# Tuning a nanobody against an ImmA/IrrE family metallo-endopeptidase

Target, an ImmA/IrrE family metallo-endopeptidase from unclassified Candidatus Eisenbacteria: MDHARREPTGRGGRRSGTRRQATRLEQLAMDLGPLKPRWRFSRLVLRSPHAPRIRERLEYVRGFFPEIDGLTIAVGLAKKRGVLGWGSLDPEAPGVWVRPRRIDSFTVAHEFTHLLQARRLVPGGERACDLWALARSPLLVDRPPCYLRLPAELSRLDRLDARQATLLHAAARAAIAARHRGERRYLLRFERELAGAWERSLESRGARVSSPRRAVAGGRRDRWSA

Starting binder, a 122-residue nanobody (VHH): QVQLQESGGGLVQPGGSLRLSCAASGFTFSVSGLYWVRQAPGEGREWVSVISNFGDLKYYADSVKGRFTIARDNVKNTLYLLMDSLKSDDTAVYYCAARVLNVARMTFSTHWGQGTQVTVSS

The site combined a target loop carrying P66, E67 and D69 with helical patches around Y60 and F64 and around W132, R136, R173 and I176. All mutations were in the nanobody, which is numbered sequentially rather than by an antibody scheme. Every structure and outcome here was computed, and none was measured.

## CDR2 and the residues facing target P66

Trial 1 combined F to D at position 54 with L to T at position 57, both in CDR2. F54 had rested against target S137, P138, H169 and R173, with a backbone hydrogen bond to R173, while L57 had touched target W132, R136 and I176. Predicted affinity was far lower. No reliable pose emerged, and the pairing left each mutation's share unclear.

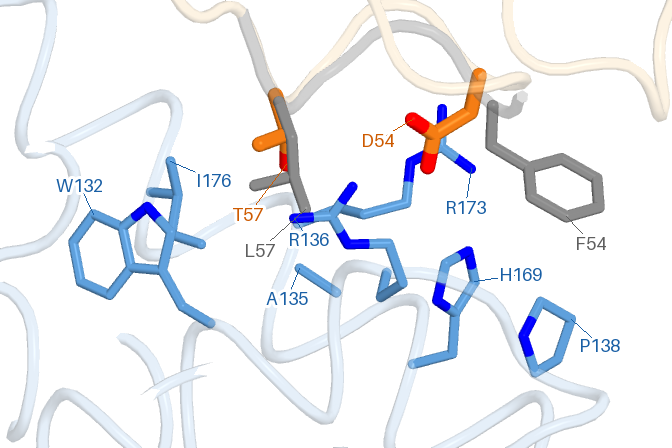
F to D at position 54 and L to T at position 57, overlaid on the earlier pose, with old side chains gray, new ones orange and target residues, including W132 and R173, blue. Only one of the repeated predictions is pictured each time, with dashes for its possible hydrogen bonds; some don't hold up in repeat predictions, and the text doesn't count them.

Trial 2 made only L to D at position 57, replacing the leucine beside target W132, R136 and I176. This also gave far lower predicted affinity. The binder could not be placed with confidence, but a negative charge may have suited these partly nonpolar surroundings poorly.

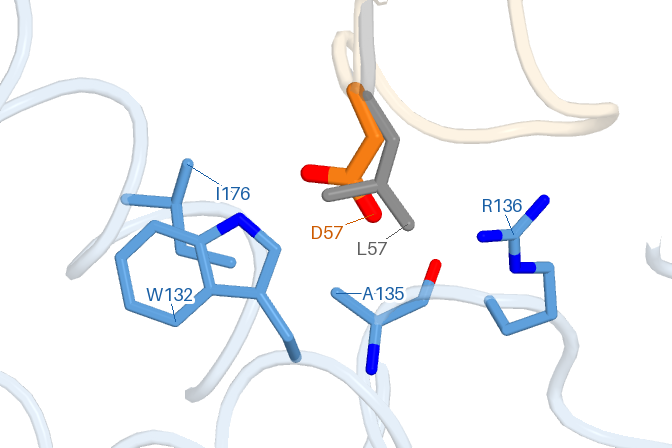
L to D at position 57, overlaid on the earlier pose near target W132, R136 and I176.

Trial 3 changed Y to V at position 35, where the CDR1 tyrosine had lain against target P66. The variant's predicted affinity was much lower, and its pose was uncertain. Aromatic rings stack well on proline, and valine was probably too short to substitute.

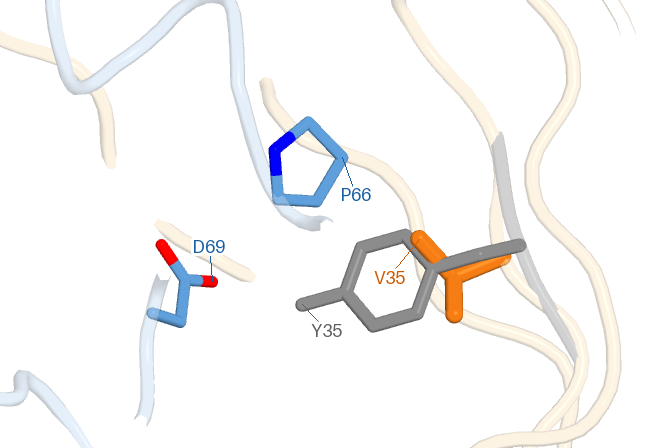
Y to V at position 35, overlaid on the earlier pose beside target P66 and D69.

Trial 4 put V to K at position 50, a CDR2 residue that also touched target P66. Predicted affinity fell steeply. No dependable pose was found, though a long, charged lysine plausibly fitted badly into a close nonpolar contact.

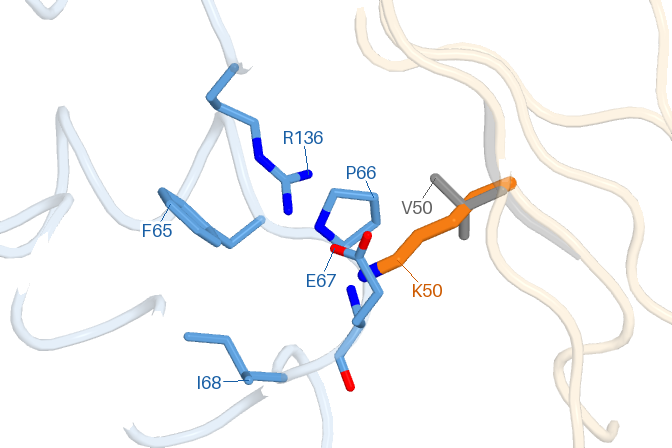
V to K at position 50, overlaid on the earlier pose near target P66, E67 and R136.

In trial 5, N to R at position 53 replaced a CDR2 asparagine that had grazed target F64, R136 and S137. Predicted affinity was far lower, so the starting design remained the current lead. With no trustworthy pose, crowding and repulsion from target R136 were only possible explanations.

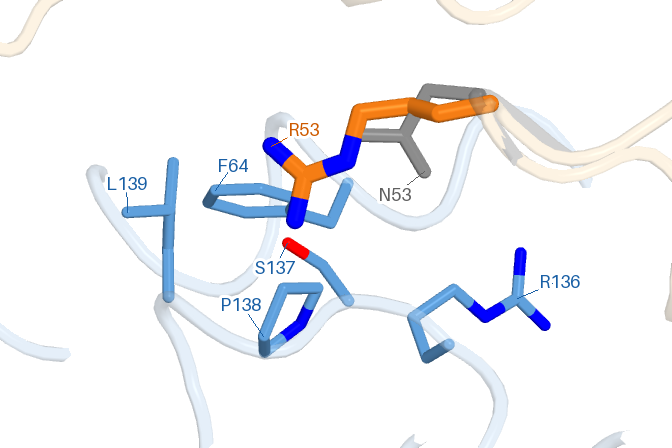
N to R at position 53, overlaid on the earlier pose near target F64, R136 and S137.

## Across the three CDRs

Trial 6 introduced V to D at position 31, a CDR1 residue with no consistent target contact. Predicted affinity was higher, and this variant became the current lead. D31 made no steady contact either, but the pose shifted and binder D56 came to rest on target H180. Any benefit was presumably indirect.

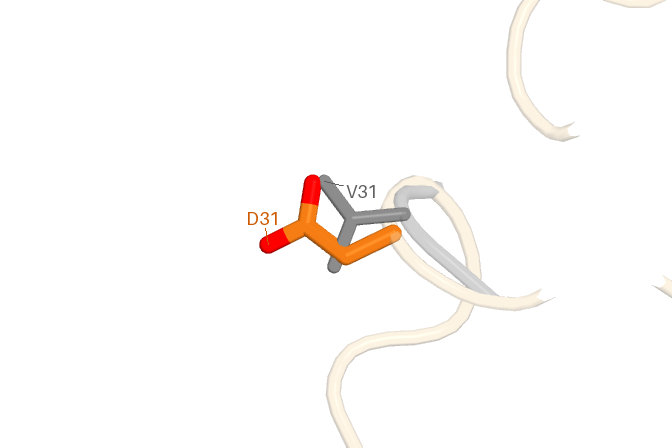
V to D at position 31, with the old binder overlaid on the new pose and no target residue near enough to draw.

Trial 7 paired S to Y at position 52 in CDR2 with F to T at position 108 in CDR3. S52 had brushed target E67, and F108 had nestled against target Y60, G63 and F64. The pair gave far lower predicted affinity and no credible pose. Added bulk at 52, lost aromatic packing at 108, or both could have been responsible.

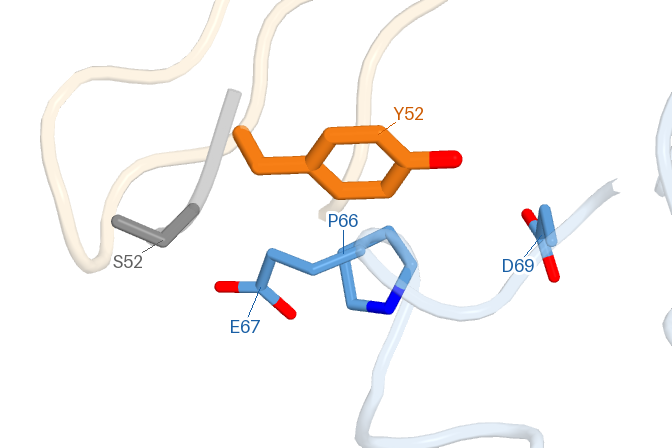
S to Y at position 52, near target P66, E67 and D69.

Trial 8 joined Y to I at position 35 with T to K at position 110 in CDR3. In the current lead, Y35 touched target L35, P66 and D69 and hydrogen-bonded to D69, while T110 touched target L35. Predicted affinity came out lower. In the shifted pose, I35 scarcely reached target D69, and K110 lay against target D31. Losing the tyrosine's ring and hydroxyl was a likely cost, consistent with trial 3, although the lysine may have contributed.

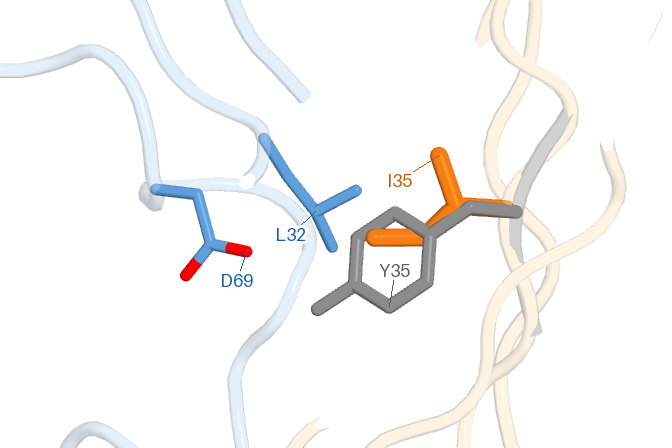
Y to I at position 35 near target L32 and D69, with the old binder overlaid on the new pose.

Trial 9 tested F to D at position 54 alone, removing a ring that leaned on target R173. The result was lower predicted affinity. D54 formed a salt bridge with that arginine, but the pose moved and binder D56 lost its contact with target H180. An exposed charge pair apparently did not repay the lost packing.

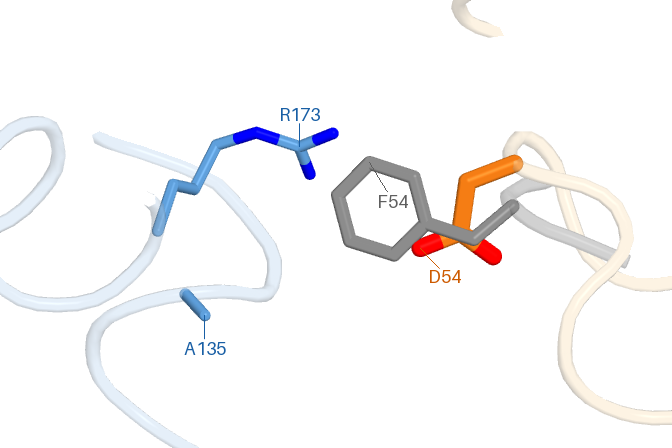
F to D at position 54, beside target A135 and R173.

Trial 10 combined Y to N at position 59 in CDR2 with M to R at position 106 in CDR3. Y59 had only skimmed target E67 and L121, and M106 had lain on target Y60. Predicted affinity rose, and both mutations joined D31 in the current lead. The pose shifted, with N59 keeping the light contacts and R106 still on target Y60, despite the like charge of target R57 nearby. Arginine can stack favorably on an aromatic ring, but neither mutation could be credited separately.

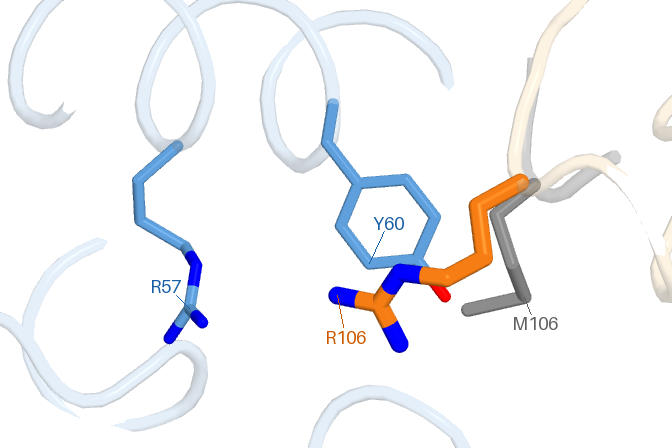
M to R at position 106, beside target R57 and Y60.

## CDR2 around target W132 and E67

Trial 11 made D to N at position 56, where aspartate had hydrogen-bonded to target W132 and touched target H180. Predicted affinity was lower than the current lead's. N56 kept only a faint contact with H180, suggesting that the charged carboxylate was the better acceptor for the tryptophan's ring NH.

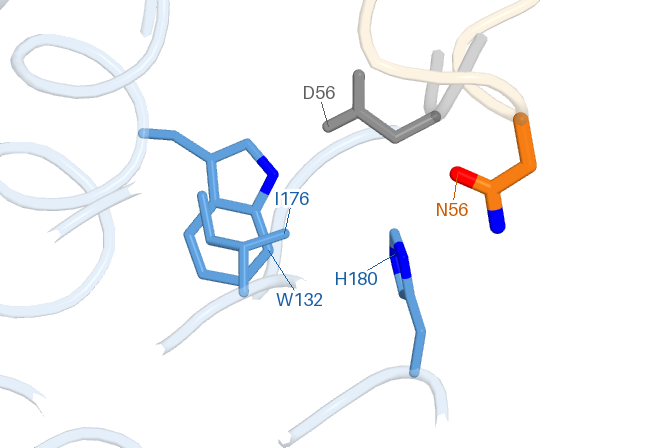
D to N at position 56, near target W132, I176 and H180.

Trial 12 changed L to S at position 57, whose leucine by then sat among target E67, L121, V122 and W132. Predicted affinity was far higher, and S57 was carried forward. The serine touched and hydrogen-bonded to target E67, while a shift in pose let binder D56 pack against target W132 instead of H180. A small hydrogen-bond donor probably suited the acidic neighbor, which aspartate would repel. The similar threonine of trial 1 had been tried only alongside another mutation and in a different background.

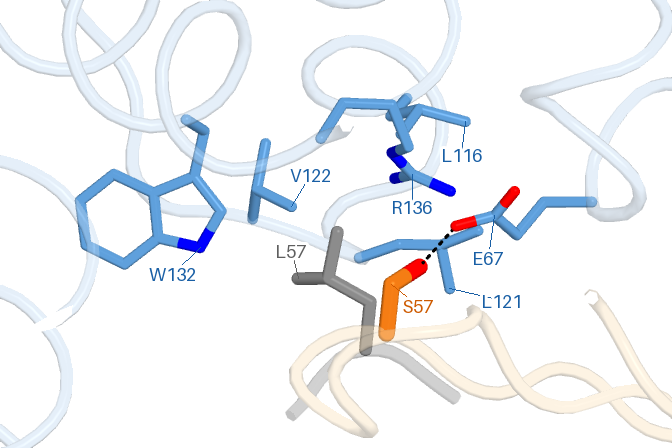
L to S at position 57, near target E67, L121, V122 and W132.

In trial 13, S to R at position 52 replaced a serine lightly touching target P66, E67 and R136. Much lower predicted affinity followed. R52 pressed against target P66 and the like-charged R136, and the pose moved. Binder N53 lost its hydrogen bond to the target R136 backbone, and binder D56 lost both its bond and its packing with target W132. Bulk and repulsion likely displaced the loop, and bulk could also have mattered in trial 7.

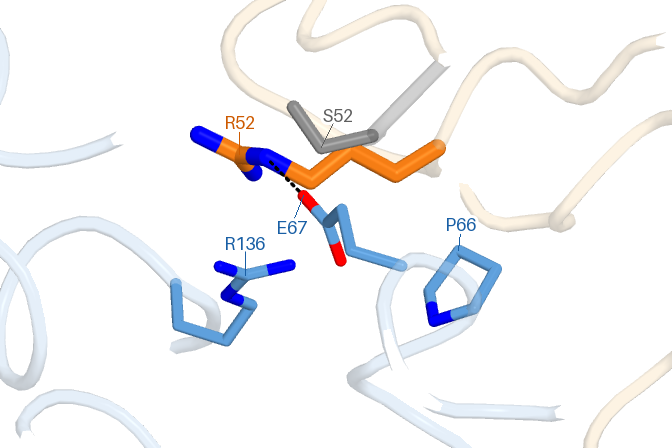
S to R at position 52, beside target P66, E67 and R136.

Trial 14 introduced K to T at position 58, where lysine had just reached target L121. Predicted affinity was lower, and the lysine stayed. T58 made the same glancing contact, while a shift in pose moved binder F54 from target I176 onto R136 and H169. These contacts did not clearly explain the loss.

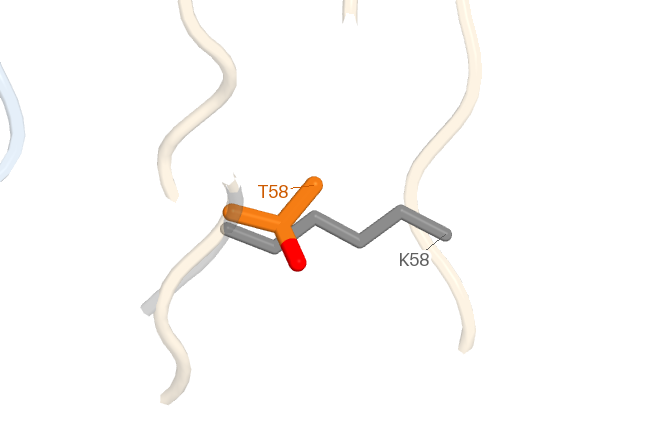
K to T at position 58, with no target residue near enough to draw.

## The whole interface

The best design came from trial 12, with far higher predicted affinity than the start and a confidently modelled interface. It carried V to D at position 31, L to S at position 57, Y to N at position 59 and M to R at position 106.

Final sequence: QVQLQESGGGLVQPGGSLRLSCAASGFTFSDSGLYWVRQAPGEGREWVSVISNFGDSKNYADSVKGRFTIARDNVKNTLYLLMDSLKSDDTAVYYCAARVLNVARRTFSTHWGQGTQVTVSS

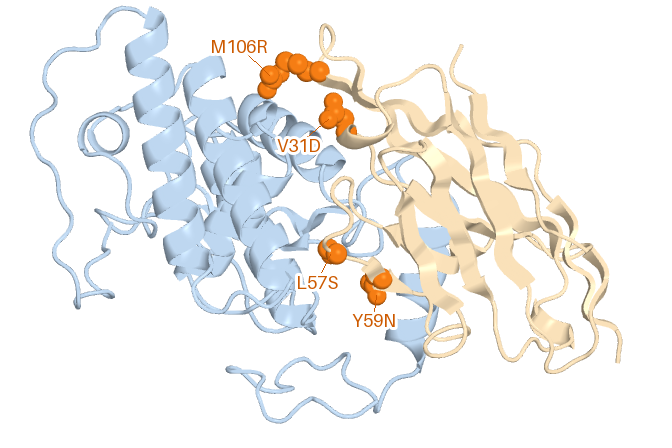
The final complex, with the target pale blue, the binder pale orange and side chains that differ from the start as orange spheres.

At the target's P66, E67 and D69 loop, the predictions favored a binder with tyrosine at 35, a compact nonpolar residue at 50 and a small hydrogen-bond donor at 57. Along the helices, they favored an aromatic ring at 54 against target R173 and I176, and aspartate at 56 for target W132. In CDR3, R99 formed a salt bridge with target D69 and F108 covered target Y60, G63 and F64, though neither was tested alone. Binder N59 and R106 were favored as a pair, and binder D31 and K58 for reasons that remained unclear.

The predictions disfavored bulky or positive side chains at binder positions 50, 52 and 53, aspartate at 54 or 57, and smaller aliphatic residues at 35. Even where the binder hardly touched the target, as at 52 and 53, they favored keeping side chains small and neutral.